# Shaping a nanobody's interface with a response regulator

The target is a response regulator from Desulfovibrionales.

Target sequence: MDAINVLLIDDEEAFVTTLQERLELRGLNARVALDGRTGLQMIEADPPDVVVLDLRMPGISGTDVLRRIRAQWPGMPVIMLSGHGSDQDFESCMNLGASVYHKKPLDIAVLLESILSVVQGPVPTL

Starting nanobody: EVQLVESGGGLVQAGGSLRLSCAASGFTVSNYLMDWYRQAPGKQRVVVASILPLGWTLYSNSVKGRFTISRDNAKNTVYLQMNSLKPEDTAVYYCAAEEWIGIPLGKYYWGQGTQVTVSS

Computed backbone of the complex, before any changes:
Amino acid sequence: MDAINVLLIDDEEAFVTTLQERLELRGLNARVALDGRTGLQMIEADPPDVVVLDLRMPGISGTDVLRRIRAQWPGMPVIMLSGHGSDQDFESCMNLGASVYHKKPLDIAVLLESILSVVQGPVPTL
Amino acid sequence: EVQLVESGGGLVQAGGSLRLSCAASGFTVSNYLMDWYRQAPGKQRVVVASILPLGWTLYSNSVKGRFTISRDNAKNTVYLQMNSLKPEDTAVYYCAAEEWIGIPLGKYYWGQGTQVTVSS
């Protein structure tokens, strides 16, 4: 089975680089974009299996990136991350078609489970 | 105090099997990402198997189909069943847990390691 390709779009370099490392330790391919414009360019050039997208970024916001992904790649799952999200931000992201919404700080296990669920479906059980 | 104690290592002939145990205290294993790492002589530690709180398991390509990670929540213990062992599986095996407290600044907890030696 080929490795899951994840695109991380987040302007907090230290956070996103550490997240990239944690995913790659467990065999996922993780690419990083430090802004929304770069993220959209990378999706266009080589579509990932899933996008992990920060809500609050300078320039193009996470909400704008989500809208663009939903319009241009409607089958691409998007997991939203937010450090300062309100209940209204959650509702907005879900109405725009986000697959999952998480607040930071986030356990790596929770993120890995979200990625696996949106890409592979329900967790295998005995 | 968090503690991870590995056991079950030893010398085994190629083609044989071993079961490693990682007994945990100070936290509940089913709430955390639990890993088995290994470090071969002169090499860096690498993850070989992981078990997630909801039950997902992940394996490196080098061990898929031969190794199985599992846990027993009543004993607060994680296992690594190693079958069809090869000389290249020779390494010190470590159990590890990542504390949830936040990505990316979570704390890793490590056991002392248990030696596995696979002879030809």
């Amino acid at each position: 089975m080929d490795a899951i390709n994840v695109l991380l779009i987040d302007d907090e370099e230290a956070f996103v680089t550490t997240l990239q490392e944690r995913l790659e330790l467990r065999g996922l391919n993780a690419r990083v974009a430090l802004d929304g414009r770069t993220g959209l360019q990378m999706i266009e050039a080589d579509p990932p299996d899933v996008v992990v997208l920060d809500l609050r970024m300078p320039g193009i916001s996470g909400t704008d990136v989500l809208r663009r992904i939903r319009a241009q790649w409607p089958g691409m799952p998007v997991i939203m991350l937010s450090g300062h999200g309100s209940d209204q931000d959650f509702e907005s992201c879900m109405n725009l078609g986000a697959s999952v919404y998480h607040k930071k700080p986030l356990d790596i296990a929770v993120l890995l489970e979200s990625i696996l669920s949106v890409v592979q479906g329900p967790v295998p059980t005995l | 105090e968090v503690q991870l104690v590995e056991s079950g290592g030893g010398l085994v002939q190629a083609g044989g099997s071993l079961r490693l145990s990682c007994a945990a205290s100070g936290f509940t294993v089913s709430n955390y990402l639990m890993d088995w790492y290994r470090q071969a002589p002169g090499k860096q530690r690498v993850v070989v198997a992981s078990i997630l709180p909801l039950g997902w398991t992940l394996y490196s390509n080098s061990v898929k189909g031969r190794f199985t990670i599992s846990r027993d929540n009543a004993k607060n213990t994680v296992y690594l069943q190693m079958n069809s062992l090869k000389p290249e599986d020779t390494a010190v095996y470590y159990c590890a847990a990542e504390e949830w407290i936040g990505i990316p600044l979570g704390k890793y907890y490590w056991g002392q390691g248990t030696q596995v030696t696979v002879s030809s």

All structures and binding effects described here are computed predictions, not laboratory measurements.

## Hydrophobic contacts along CDR2

Round 1 makes the replacements L52Y/L54I/W100Y in the starting nanobody, and the modelled interface deteriorates sharply. In the parent, meaning the best design so far, L52 rests against target A109, L112 and E113. Binder L54 touches target E113 and hydrogen-bonds to it through the backbone, while W100 lies against target D107. The variant has no reliable binding pose, so its contacts cannot show which replacement is responsible.

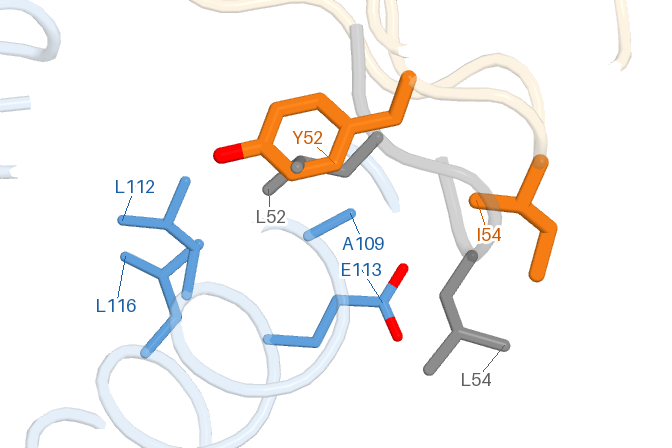
L52Y/L54I beside target A109, L112, E113 and L116, with old side chains in gray, new ones in orange and target residues in blue. Each close-up shows one of several predicted models, with close polar atoms joined by dashes; the text follows the consensus of the predictions, so the two can differ.

Round 2 tries L58E/G102F, which is expected to reduce affinity greatly. Binder L58 normally lies against target R26 and L116, and G102 only grazes target P105 and L106. Charge at a hydrophobic contact and bulk in place of glycine could each be costly, but the variant's placement is too uncertain to tell.

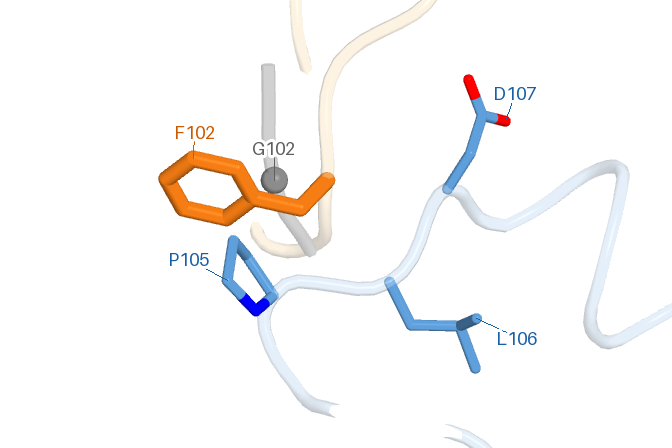
G102F near target P105, L106 and D107.

With L58Q/Y108L in round 3, the modelled interface deteriorates severely. Glutamine makes position 58 polar, and leucine lacks the hydroxyl of Y108, a residue that hydrogen-bonds to target R22. No dependable pose emerges, and either change could contribute.

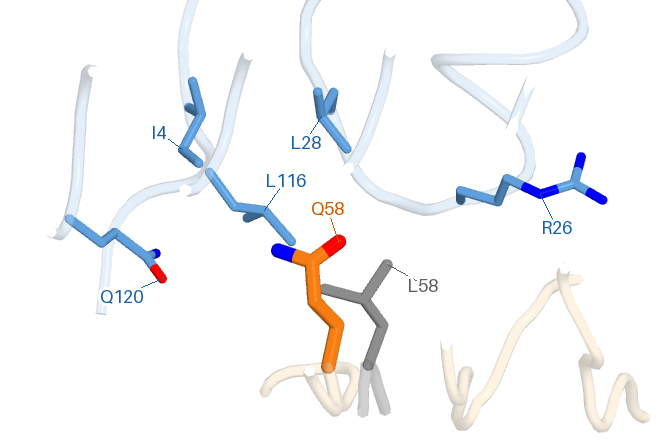
L58Q among target R26, L28, L116 and Q120.

Round 4 introduces D35E/W56D/W100K, and a large reduction in affinity is expected. The parent's D35 forms a salt bridge with target R26, and its W56 covers target L116, Q120 and P122 to P124. Trading that broad ring for a small acid is a plausible cause, although the replacements come together and the new complex cannot be placed with confidence.

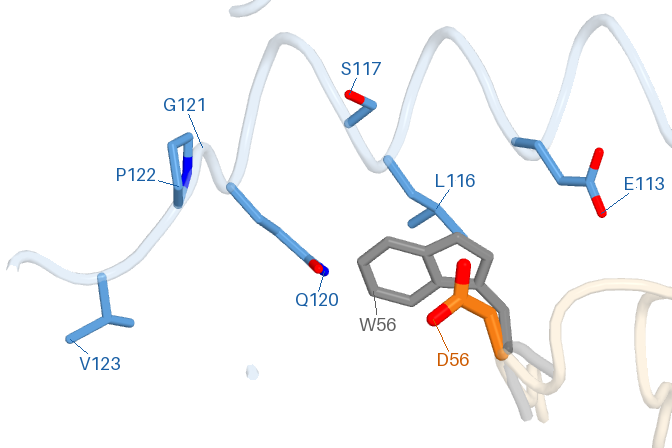
W56D facing target E113, L116, S117 and Q120 to V123.

## The surfaces around target R26 and R22

In round 5, L58M/L105P/Y108F improves the modelled interface, and this variant becomes the parent. M58 keeps the contact with target R26, while F108 leans on target R22 where tyrosine made a hydrogen bond. Position 105 has no persistent target contact before or after, though proline might stiffen CDR3. The gain belongs to the combination.

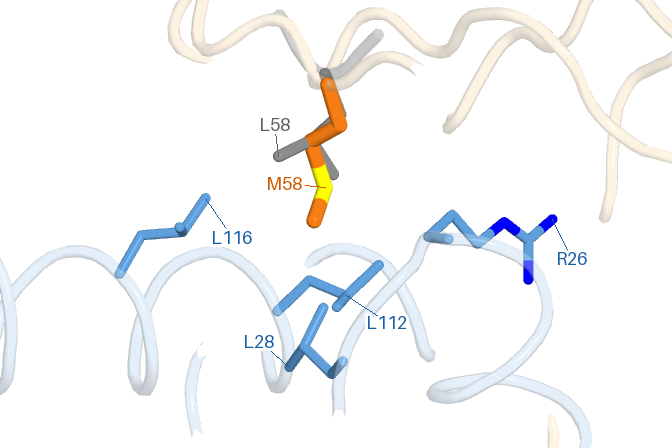
L58M beside target R26, L28, L112 and L116.

Round 6 tests I101G alone, which is expected to enhance affinity and is carried forward. I101 touches target T18, L19, R22 and I108, with a backbone hydrogen bond to target L106. G101 instead uses its backbone to bond to target R22 and to the backbone of target I108.

The neighbours adjust too. Binder G102 gains a backbone hydrogen bond to target R22, I103 reaches target T18, and W56 reaches target S117, while E98 and F108 lose their packing against target I108 and R22, respectively. Glycine probably lets CDR3 settle into a better shape, so a side chain with many contacts can still be worth removing.

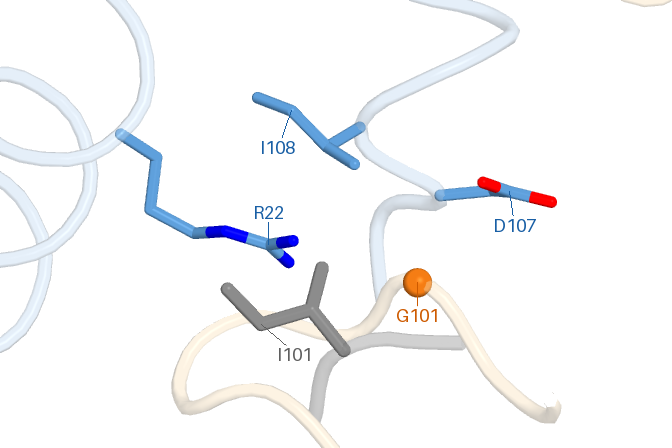
I101G near target R22, D107 and I108, with the old binder laid onto the new pose.

## Side-chain fit in CDR2 and CDR3

Round 7 brings L52W/L54D/G102R, and the modelled interface deteriorates drastically. With no trustworthy pose, the reasons are conjecture. Tryptophan may crowd target A109, L112 and E113, aspartate places a negative charge near that same E113, and arginine could repel target R22, to which the G102 backbone was bonded.

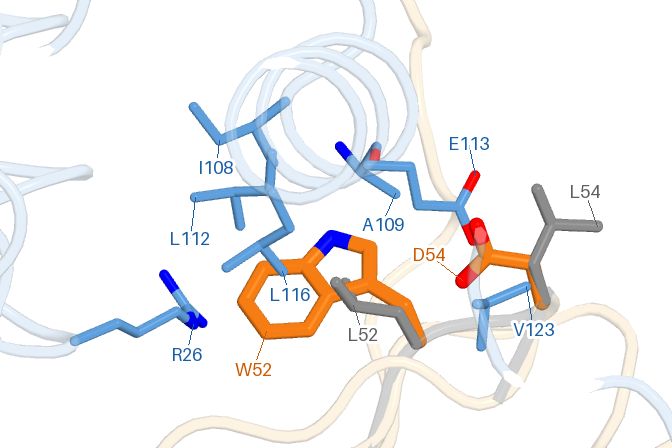
L52W/L54D near target A109, L112 and E113, with the variant laid onto the parent's pose.

W56S/I103Y, in round 8, is expected to reduce affinity substantially. S56 hydrogen-bonds to target E113 but gives up the tryptophan's wide coverage, including target L116 and Q120 to V123. Y103 touches target A14 and F15, whereas isoleucine nestles among target F15, T18, L19 and L106. The backbone bonds from binder G101 and G102 to target R22 also disappear. The new contacts apparently cannot repay these losses.

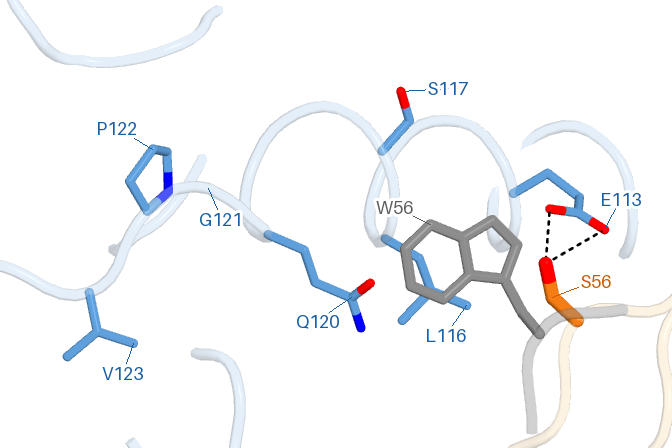
W56S opposite target E113, L116, S117 and Q120 to V123.

Round 9 applies M58L/W100P, and the modelled interface improves, giving a new parent. The restored leucine touches target R26, L28, L112 and L116, just as methionine does by this stage. P100, like the tryptophan, only brushes the target.

The clearer change is in the CDR3 backbone. G101 switches its hydrogen bonding from target R22 and I108 to target D107, and I103 gains bonds to target R22 and L106. Proline may favor this arrangement, but its effect is not separated from that of M58L.

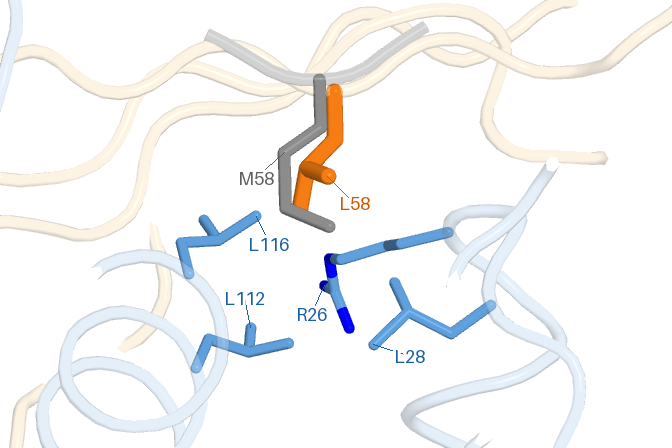
M58L against target R26, L28, L112 and L116.

Round 10 pairs L33I/L58F and is expected to reduce affinity. I33 rests on target A109, which leucine only skims, but F58 loses the contact with target L112. Binder L52 also leaves target A109, and I103 keeps close to target L106 but loses its backbone bond there. The pair seems to disturb the fit, despite a new salt bridge from binder E98 to target R26.

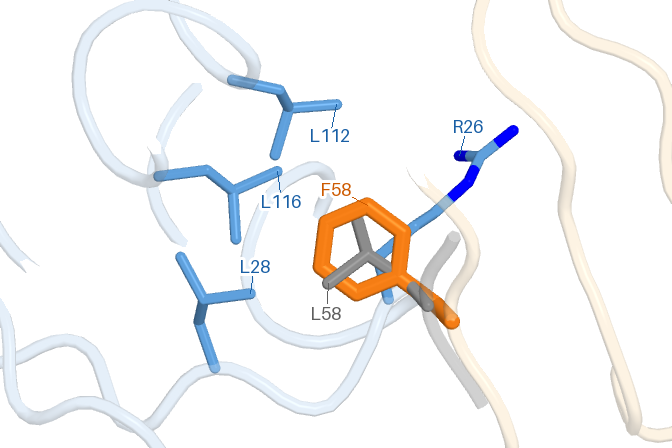
L58F with target R26, L28, L112 and L116.

## Around target E113 and D107

When round 11 makes the single replacement L54S, the modelled interface deteriorates. Serine keeps the packing and backbone hydrogen bond with target E113 and adds a side-chain bond, yet binder W56 loses contact with that glutamate. Leucine may help support the local packing, and a hydrogen bond that competes with water often gains little.

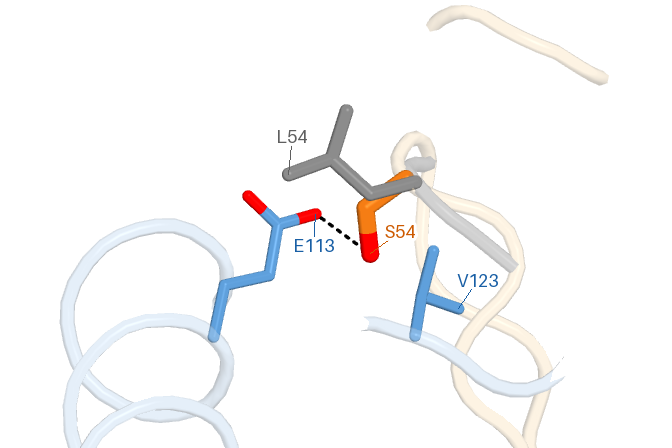
L54S near target E113 and V123.

Round 12, D35E/G101M, leaves predicted affinity about the same, so the parent stays. E35 preserves the salt bridge to target R26, which gains contacts with binder Y37 and V47 but loses its bond to binder S50. M101 merely grazes target D107, where glycine made a backbone bond, and G102 loses its bond to target R22. These gains and losses may cancel.

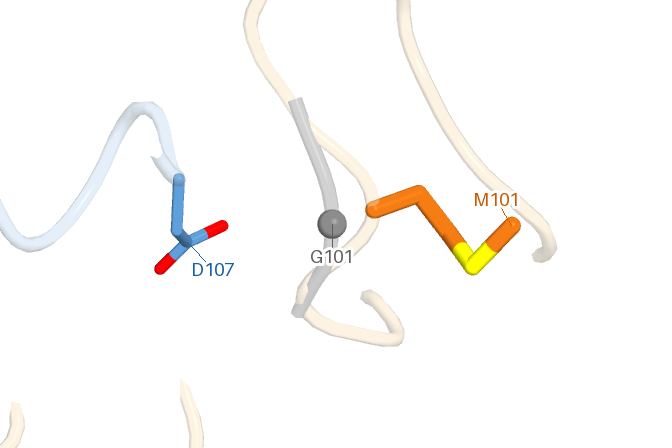
G101M beside target D107.

In round 13, P53E is expected to reduce affinity sharply. Proline sits against target A109. Glutamate gives up that contact and, although its backbone hydrogen-bonds to target E113, brings its negative charge close to the same residue. Repulsion is a likely cause, perhaps together with the loss of proline's rigidity.

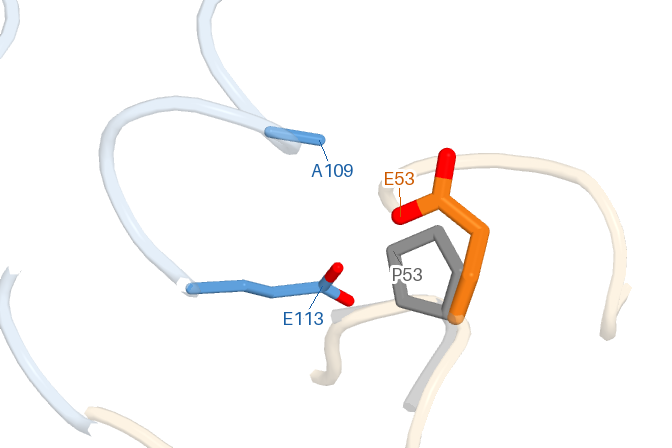
P53E next to target A109 and E113.

After L52F/P100K in round 14, the modelled interface is essentially no better or worse, and the parent is retained. F52 meets target A109, L112 and E113 as leucine does, and K100 lies more firmly against target D107 than proline. Elsewhere, binder L33 takes over from P53 at target A109, L58 leaves target R26, and G102 loses its bond to target R22. Phenylalanine appears tolerable at position 52, at least in this pairing.

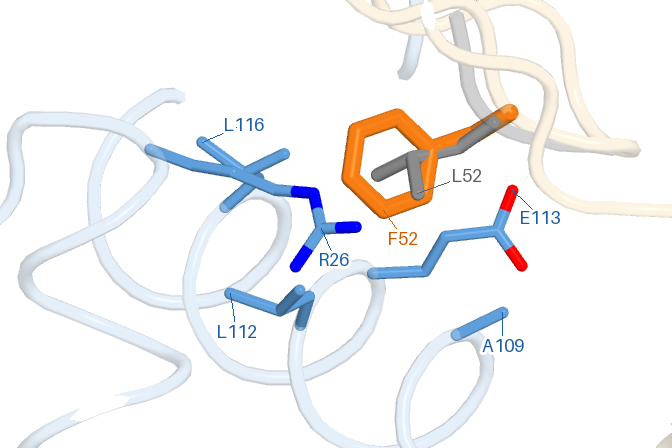
L52F among target R26, A109, L112, E113 and L116.

## The patch around target R26 and L116

Round 15 isolates L58E, and the modelled interface deteriorates markedly. Leucine contacts target R26, L28, L112 and L116, of which glutamate keeps only L116. Binder S50 also loses its hydrogen bond to target R26, although binder L33 and E98 gain contacts there. Despite the nearby arginine, this site seems to need a hydrophobic side chain, which also fits rounds 2 and 3.

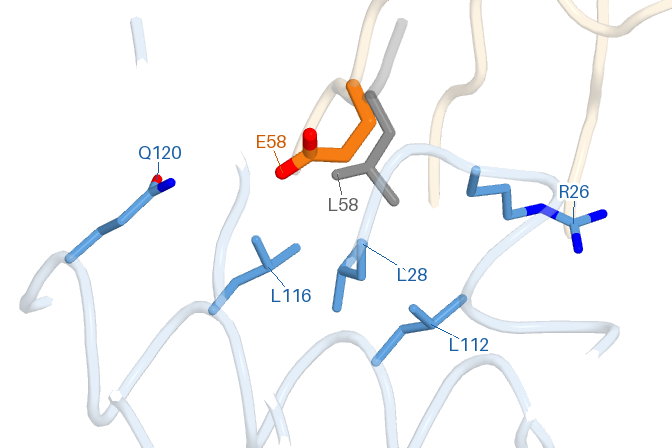
L58E facing target R26, L28, L112, L116 and Q120.

Round 16 combines L54V/W56N/L58D, with a steep reduction in affinity expected. In the parent, these positions cover a stretch from target R26 and L28 across E113 and L116 to V123. All three side chains shrink and two turn polar, probably removing much of that packing, but the variant yields no reliable pose to inspect.

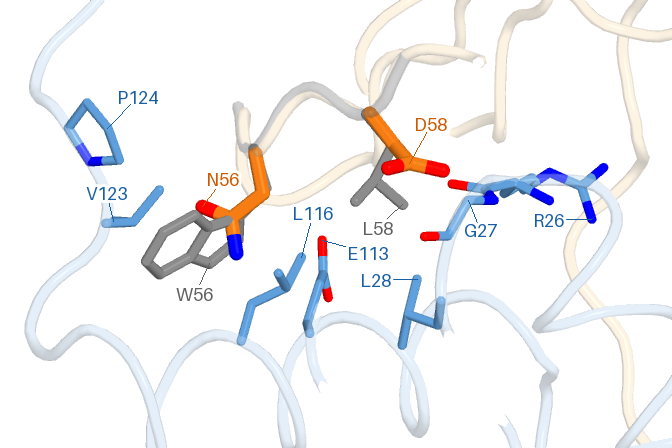
W56N/L58D near target R26, L28, E113, L116 and V123, with the variant laid onto the parent's pose.

With S50I in round 17, the modelled interface deteriorates greatly. Serine hydrogen-bonds to target R26, whereas isoleucine can only press against it. Binder L33 and Y37 gain contacts, but V47, W56 and L58 lose theirs with target L25, E113 and R26, respectively. The branched side chain probably displaces its neighbours as well as depriving the arginine of a polar partner.

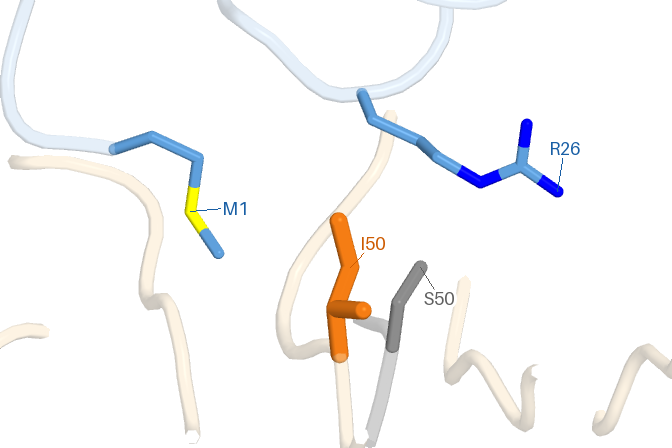
S50I near target M1 and R26.

## The interface as a whole

The best design overall comes from round 9 and carries W100P/I101G/L105P/Y108F, with position 58 back at leucine. Its modelled interface is confidently predicted and greatly improved over the start.

Final nanobody: EVQLVESGGGLVQAGGSLRLSCAASGFTVSNYLMDWYRQAPGKQRVVVASILPLGWTLYSNSVKGRFTISRDNAKNTVYLQMNSLKPEDTAVYYCAAEEPGGIPPGKFYWGQGTQVTVSS

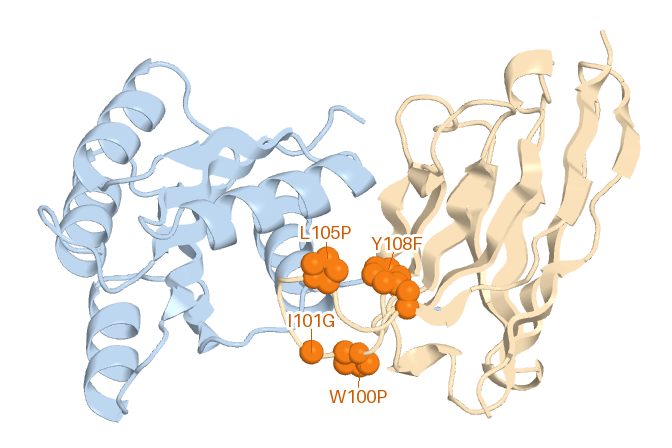
The final complex, with the target in pale blue, the binder in pale orange and side chains that differ from the start as orange spheres.

The predictions favor a largely hydrophobic CDR2. Binder L52, P53 and L54 cover the target helix around A109 and E113, and the broad ring of W56 spans target L116 and Q120 to V123. Leucine or methionine at position 58 suits the patch formed by target R26, L28, L112 and L116, while framework V47 rests on target L25. The target's arginines also take polar partners: an acid at binder position 35 and the small S50 for R26, and binder E98 for R22.

In CDR3, the predictions favor a loop rich in glycine and proline, whose backbone hydrogen-bonds to target R22, L106 and D107. Binder I103 fits among target F15, T18, L19 and I108, and binder P105 now lies against target R22.

The clearest things to avoid are glutamate at binder position 53 or 58, bulky isoleucine at 50 and, less severely, serine at 54. Small polar replacements for W56 also look unfavorable, although each comes alongside other changes.